The target was a plasmid stabilization protein from Bacteroidota, or possibly one domain of it.

Target sequence: MGFTVIIKQSAQKQISKLPVAYQNKVKQVILALEKQPRPHGYIKLTGTDNIYRIRVGVYRIVYEIADKHLLIYIFDVEHRKDAYR

Starting nanobody (VHH), numbered sequentially along the chain: QVQLQESGGGLVQAGGSLRLSCTASGRTSSLSAMGWFRQAPGKEREFVATVSLILGITDYADSVKGRFTISRDNAKNTVYLQMNSLKPEDTAVYYCAAGRYFALRGGENFDYWGQGTQVTVSS

Predicted complex (target, then binder):
């Protein structure tokens, strides 16, 4: 049973601005979440119930998993050094 | 707000090909995805294909994989559905749809719909 992956327009725009090699890597990671929402190297953000991040080189993908509805929302793709407060 | 106009439908022999076009006009800057659905007489509307307008990621219904290809021309606000190896069961009204989100498996709710174009595949 797979998850429905939804990518917000803002996240799509962030991805489109990355170097092409990273665009492809990020797309592959996002597409793989359909079948494996918690892949190797995932981190659940402290203080949240359902927000996660995955590192892709110098970038990270921030997403939400709604397990009961089998939904994944991709909110953000940002440079790692900017990602922690 | 956003208007969608389909074209390219018609009558074609089984095994033949047809290309549908859908052009979006109006306030298109909010659109992130466009796709195709179809409805045969007496049946529920079904998902056919979708494409991300920003990323170019595509998805297809299992029944059309390998035969249909969705593509985009963002400069013209247009998406195409190339339909090859057509079968009588592909006969339907084909509807273009557009929305603010992209989802795999056609899972997004589309906000805008075209009026449809008839595709008839004769045996």

All structures and binding effects described here came from computation, and none was measured.

## Candidate 1: L104E

L104E was a predicted loss for binding. In CDR3, Leu104 had formed a backbone hydrogen bond with the target's strand residue Val5 and rested against Val5, Leu31 and Glu34. The mutant could not be placed reliably on the target. A carboxylate was probably ill suited to a partly hydrophobic site that already held an acid.

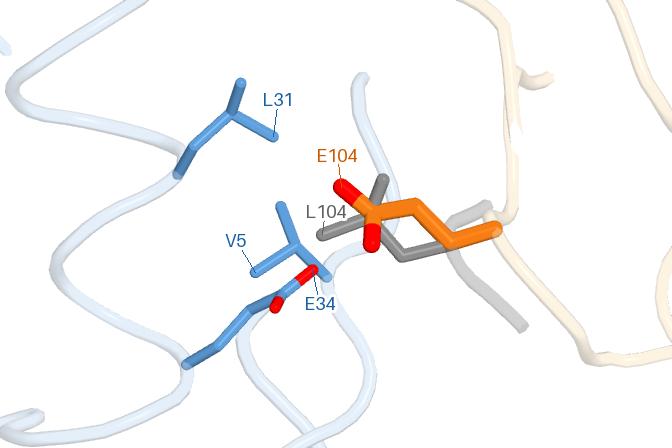
L104E beside target Val5, Leu31 and Glu34, with the old side chain gray, the new one orange and target residues blue. These views use one predicted model apiece and draw its polar contacts as dashes; the description keeps to bonds found in a majority of the models.

## Candidate 2: S32L

Our model suggested that S32L greatly hindered recognition of the target. Ser32 in CDR1 had lain against Gln9 of a target helix, and with leucine no dependable binding mode emerged. The position may have had little room for a larger side chain.

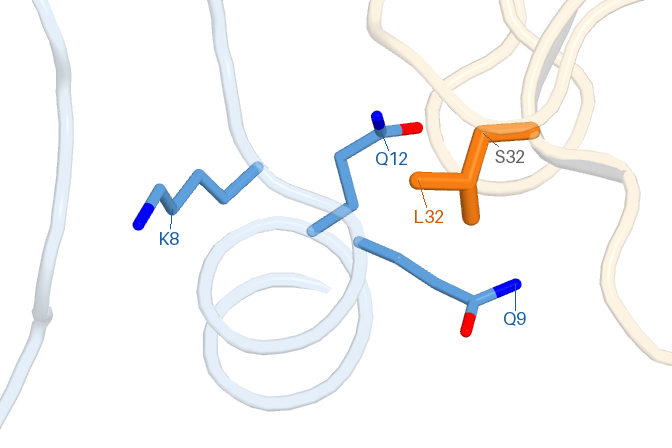
S32L overlaid on the baseline pose, with target Lys8, Gln9 and Gln12.

## Candidate 3: I54P and F102Y

For predicted binding, I54P with F102Y was harmful. Ile54 in CDR2 had covered target Gln9, Gln12 and Lys13, while Phe102 in CDR3 had paired its backbone with target Ile7. The new complex was uncertain. Proline could have distorted CDR2, or the added hydroxyl could have fitted poorly, but the effects were not separable.

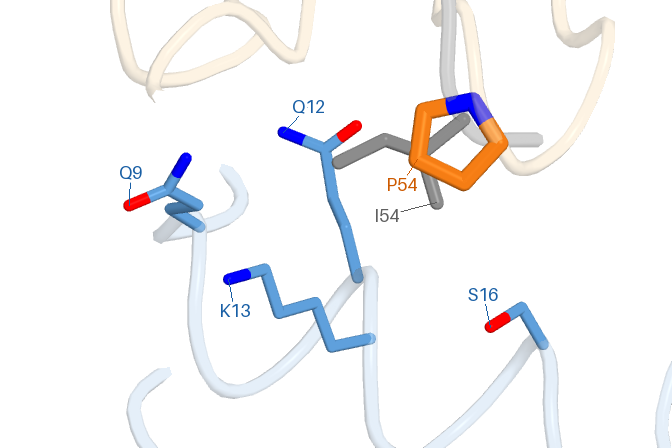
I54P with target Gln9, Gln12, Lys13 and Ser16.

## Candidate 4: S30Q and L31Q

It seemed that S30Q and L31Q, placed in the baseline, were strongly unfavorable to predicted binding. The backbone of binder Ser30 had hydrogen-bonded to target Gln9, which binder Leu31 only grazed. No reliable pose remained. Because neither side chain had made a substantial contact, a change in CDR1 shape was a plausible cause.

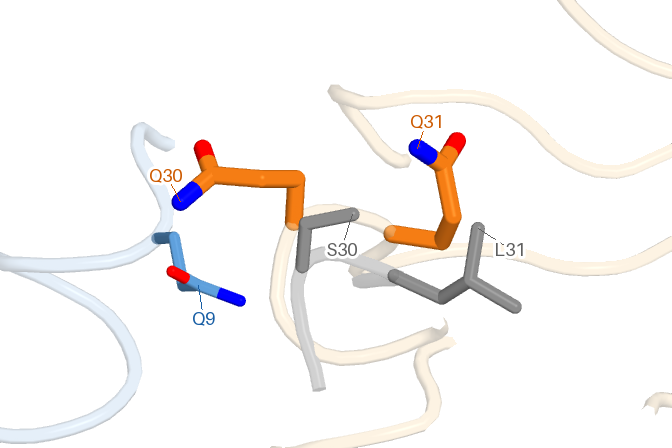
S30Q and L31Q overlaid on the baseline pose, with target Gln9.

## Candidate 5: L31Q

L31Q alone was a computed loss for binding, and it also left the pose unresolved. The marginal contact with target Gln9 did not explain this; binder Leu31 may instead have supported its own loop. The penalty was smaller than for the double mutant, suggesting that S30Q had added to it.

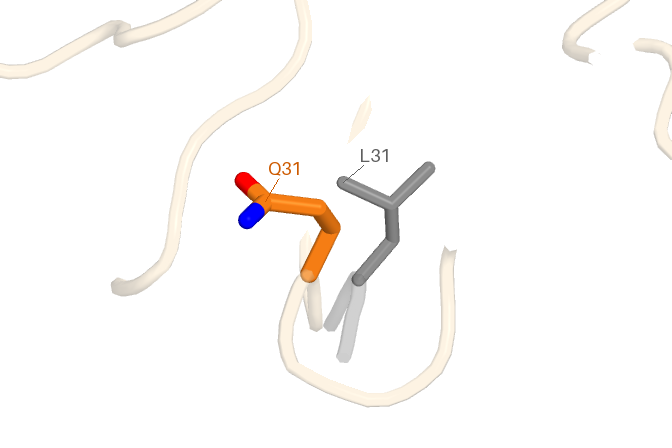
L31Q overlaid on the baseline pose, with no target residue near enough to be drawn.

## Candidate 6: I54W

The model suggested that I54W hindered recognition of the target. Binder Ile54 had fitted against the helical face formed by target Gln9, Gln12 and Lys13, whereas the tryptophan variant found no convincing position. The indole was perhaps too bulky for that surface.

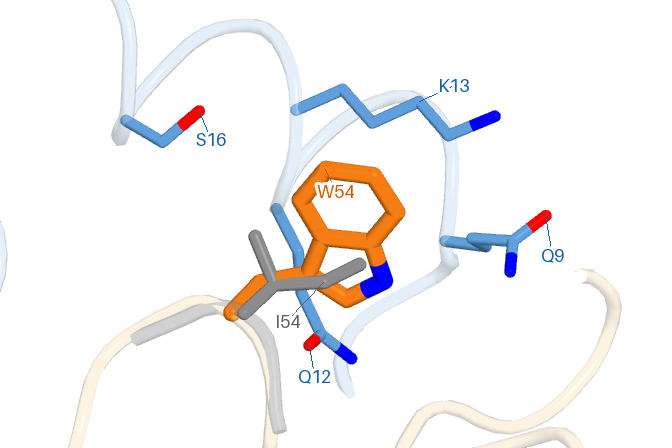
I54W with target Gln9, Gln12, Lys13 and Ser16.

## Candidate 7: L31T

For modelled binding, L31T was harmful, and the binder's placement was again doubtful. Threonine, like glutamine, was more polar than the original leucine. Both results fitted a role for that hydrophobic side chain in organizing CDR1, despite its faint contact with target Gln9.

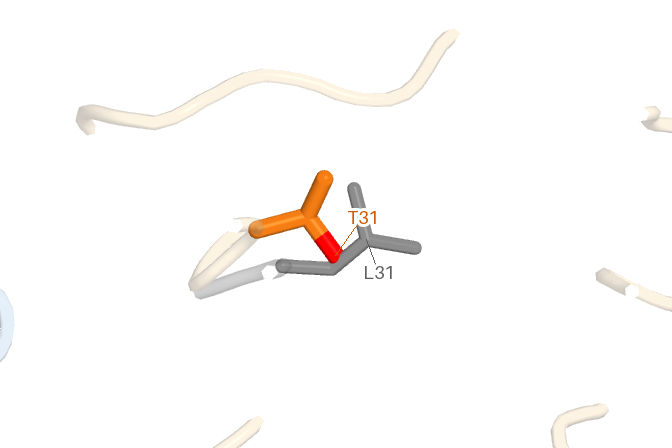
L31T overlaid on the baseline pose, with no target residue within drawing range.

## Candidate 8: L104Y

L104Y appeared favorable to predicted binding and became the new baseline. Tyr104 retained the backbone hydrogen bond to target Val5 and the contacts with target Val5 and Leu31, but not the contact with Glu34. Binder Leu55 also lost its backbone hydrogen bond to target Lys27. These contacts did not account for the gain, although a broad aromatic ring may have covered the hydrophobic patch better than leucine, and without the charge of glutamate.

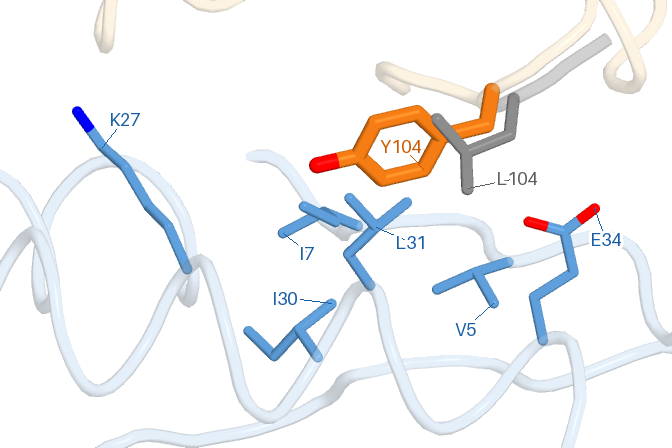
L104Y with target Val5, Ile7, Lys27, Ile30, Leu31 and Glu34.

## Candidate 9: S32N and Y104L

S32N with Y104L was a large predicted loss for binding. In the baseline, binder Ser32 had touched target Gln9 and hydrogen-bonded to Gln12, and binder Tyr104 had lain on target Val5 and Leu31. Y104L merely restored the starting residue, which had supported a defined interface, so the absence of a reliable pose pointed to Asn32. Even a polar replacement may have been too large there.

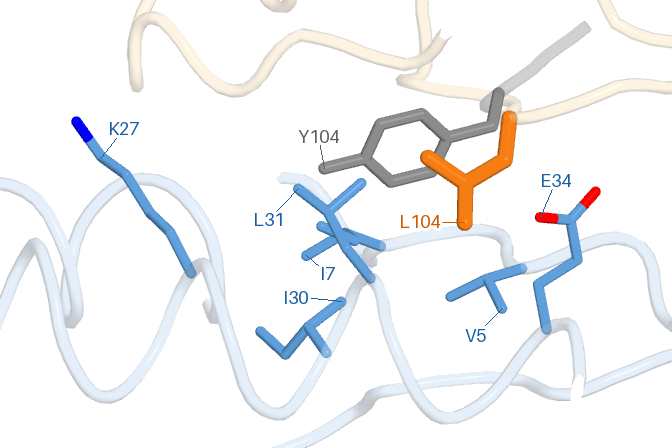
Y104L with target Val5, Ile7, Lys27, Ile30, Leu31 and Glu34.

## Candidate 10: G107R

Our model suggested that G107R hindered recognition of the target. Gly107 in CDR3 had only brushed target Thr4, whereas arginine lay against it and formed a hydrogen bond. However, binder Ser29 lost its backbone hydrogen bond to target Gln9. The local gain may have come at the cost of a shifted binder or of a loop conformation that favored glycine.

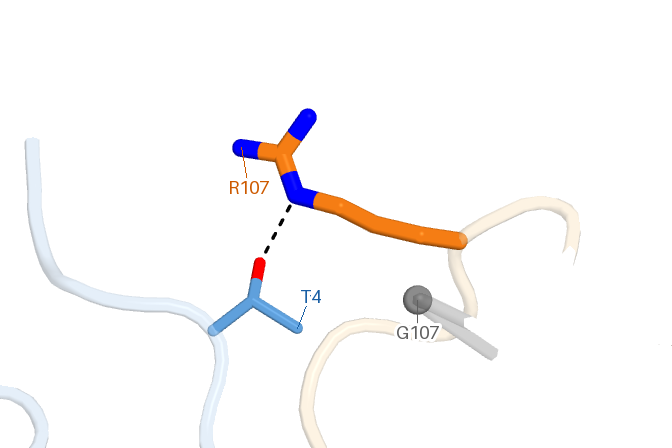
G107R with target Thr4.

## Candidate 11: S32R and Y101R

For predicted binding, S32R with Y101R was very harmful, and no credible complex was obtained. Binder Ser32 had engaged target Gln9 and Gln12, and Tyr101 in CDR3 had leaned on target Ile6 and Lys8. Crowding at position 32 and repulsion between Arg101 and target Lys8 were both plausible, but neither was isolated.

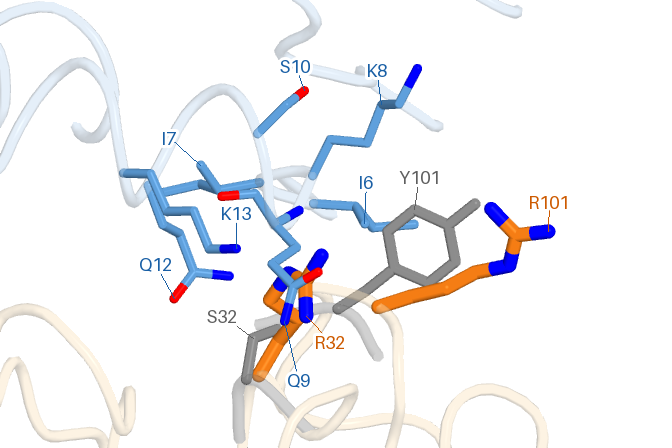
Y101R and S32R overlaid on the baseline pose, with target Ile6 through Ser10, Gln12 and Lys13.

## Candidate 12: L55K

It seemed that L55K, introduced into the baseline, was strongly unfavorable to predicted binding. Leu55 in CDR2 had nestled among target Gln12, Ile15, Ser16 and Lys27. With lysine, the binding mode became indeterminate, probably because a positive charge now faced both hydrophobic Ile15 and like-charged Lys27.

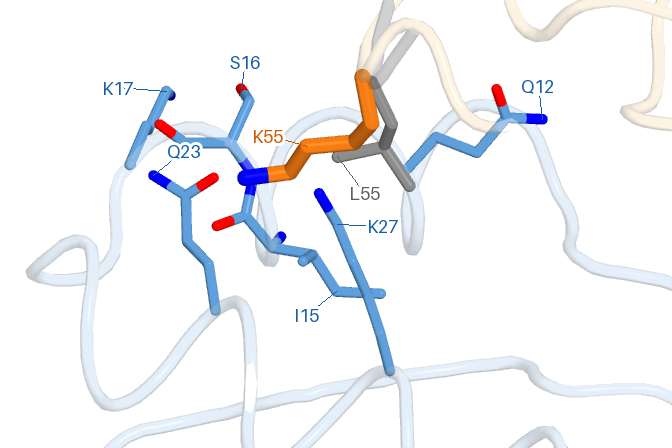
L55K overlaid on the baseline pose, with target Gln12, Ile15, Ser16, Lys17, Gln23 and Lys27.

## Candidate 13: S29G and L31H

S29G with L31H was a large computed loss for binding. In this baseline, the backbones of binder Ser29 and Leu31 had hydrogen-bonded to target Gln9. The double mutant had no well-defined pose. Added flexibility from glycine or removal of the leucine could have unsettled CDR1, and either might have sufficed.

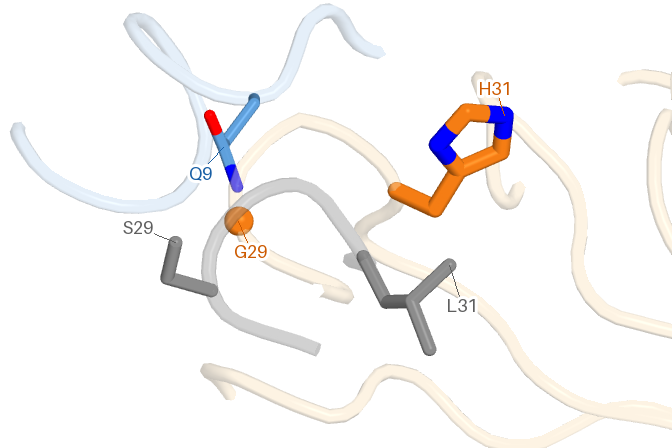
S29G and L31H overlaid on the baseline pose, with target Gln9.

## Candidate 14: Y101D

The model suggested that Y101D greatly enhanced recognition of the target, and this candidate became the baseline. Binder Tyr101 had rested on target Ile6 and Lys8. Aspartate gave up the Ile6 contact but stayed against Lys8, formed a salt bridge with it and hydrogen-bonded to the backbone of target Gln9. A short acid evidently suited this spot, probably because it could satisfy the lysine charge and a backbone amide at once.

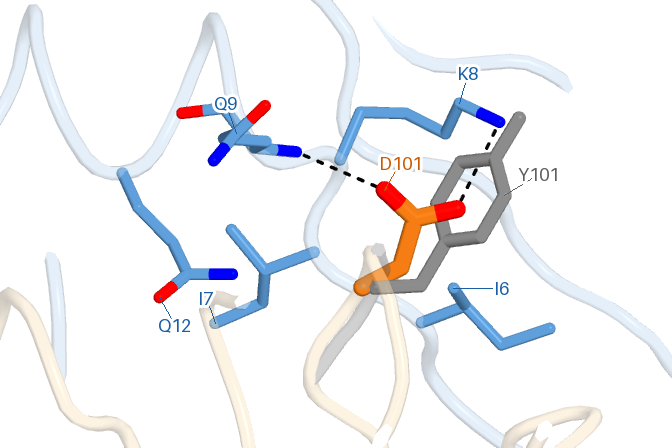
Y101D with target Ile6, Ile7, Lys8, Gln9 and Gln12.

## Candidate 15: I57D and F102M

For predicted binding, I57D with F102M was harmful. In CDR2, Asp57 kept the contact that isoleucine had made with target Lys27 and added a salt bridge. Binder Met102 preserved the backbone pairing with target Ile7 but lost phenylalanine's packing against it. Elsewhere, binder Asp101, Tyr104 and Arg105 gained contacts with target Ile6, Ile7 and Glu34, respectively. Reduced hydrophobic coverage may have outweighed these additions, although neither mutation could be singled out.

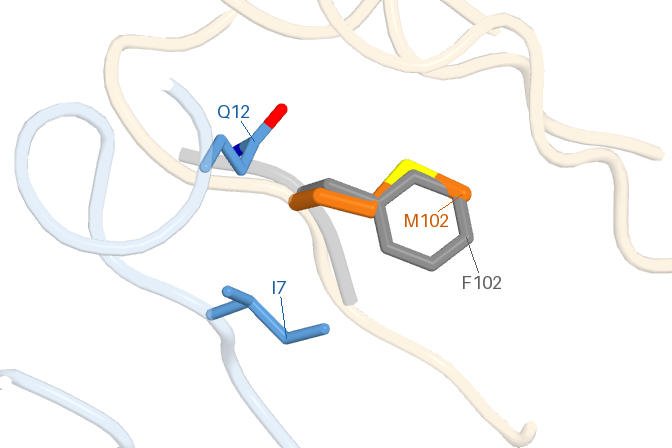
F102M with target Ile7 and Gln12.

## Candidate 16: I57F and G106P

I57F and G106P together appeared favorable to predicted binding and were carried forward. Binder Phe57 kept the contact with target Lys27 and also reached Ile7. Pro106 in CDR3 skimmed target Thr4, where glycine had made no persistent contact. Binder Asp101 gained contact with target Ile6, Tyr104 reached target Ile30, and Arg105 hydrogen-bonded to the backbone of target Gly2. The ring may have extended the hydrophobic interface and the proline may have stiffened CDR3, but their contributions were not separated.

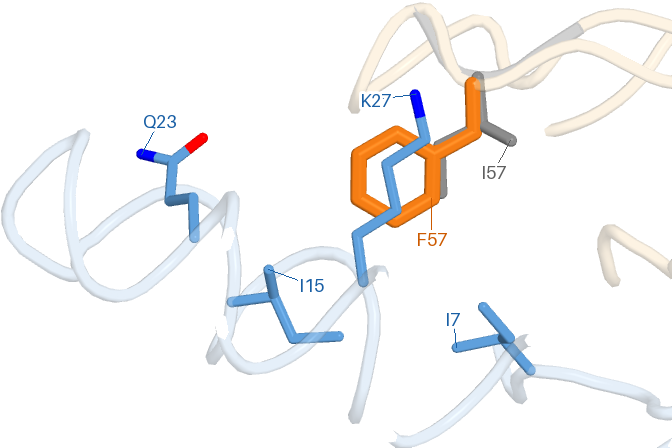
I57F with target Ile7, Ile15, Gln23 and Lys27.

## Candidate 17: F57R and P106T

F57R with P106T was a large predicted loss for binding, leaving no trustworthy pose. Binder Phe57 had bridged target Ile7 and Lys27, so arginine would have brought a positive charge to a hydrophobic site bordered by lysine. Threonine removed the backbone restraint of Pro106, which had only lightly met target Thr4. Either could have contributed.

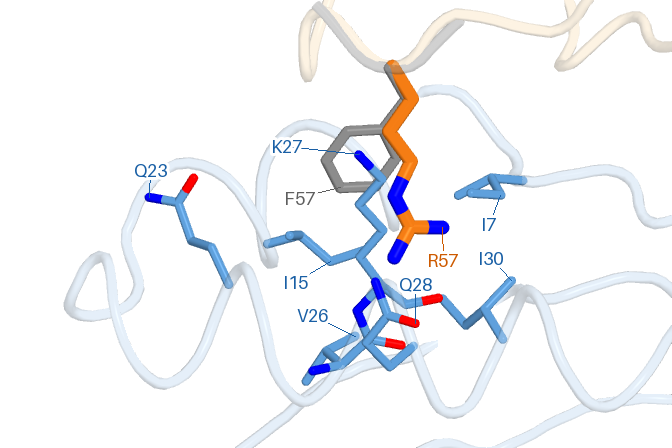
F57R overlaid on the baseline pose, with target residues including Ile7, Ile15, Lys27 and Ile30.

## Final design

Candidate 16 was the best overall, carrying I57F, Y101D, L104Y and G106P. Its predicted binding was far better than that of the starting nanobody, and its interface was modelled with confidence.

Final sequence: QVQLQESGGGLVQAGGSLRLSCTASGRTSSLSAMGWFRQAPGKEREFVATVSLILGFTDYADSVKGRFTISRDNAKNTVYLQMNSLKPEDTAVYYCAAGRDFAYRPGENFDYWGQGTQVTVSS

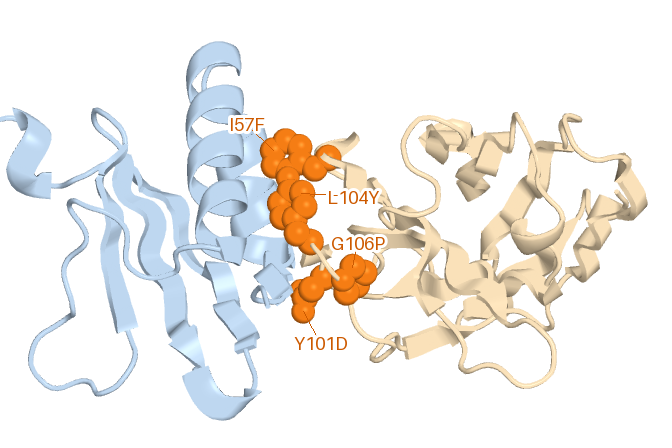
The final complex, with the target pale blue, the binder pale orange and side chains differing from the start as orange spheres.

## What the predictions favored

The predictions favored a CDR3 aligned with the target's strand, with the backbones of binder Phe102 and Tyr104 bonded to target Ile7 and Val5, and binder Ala103 against target Ile6. An aromatic side chain at binder position 104 suited target Val5, Ile30 and Leu31. Phenylalanines at binder positions 57 and 102 covered target Ile7, although both were varied only in pairs of mutations, as was Pro106. Complementary charges flanked this core: a short acid at binder position 101 met target Lys8, giving the largest predicted gain, and binder Arg105, which was never varied, paired with target Glu34.

Along the target's helix from Gln9 to Ser16, the predictions favored aliphatic Ile54 and Leu55 in the binder, serines at positions 32 and 52 bonded to target Gln12, and an unchanged CDR1 presenting its backbone to target Gln9. They disfavored larger residues at binder position 32, tryptophan at 54, polar replacements at 31, an acid at 104 and arginine at 107. Candidates that introduced positive charge near target Lys8 or Lys27 also fared poorly, though only L55K was tested alone. An added hydrogen bond or salt bridge did not by itself ensure better predicted binding.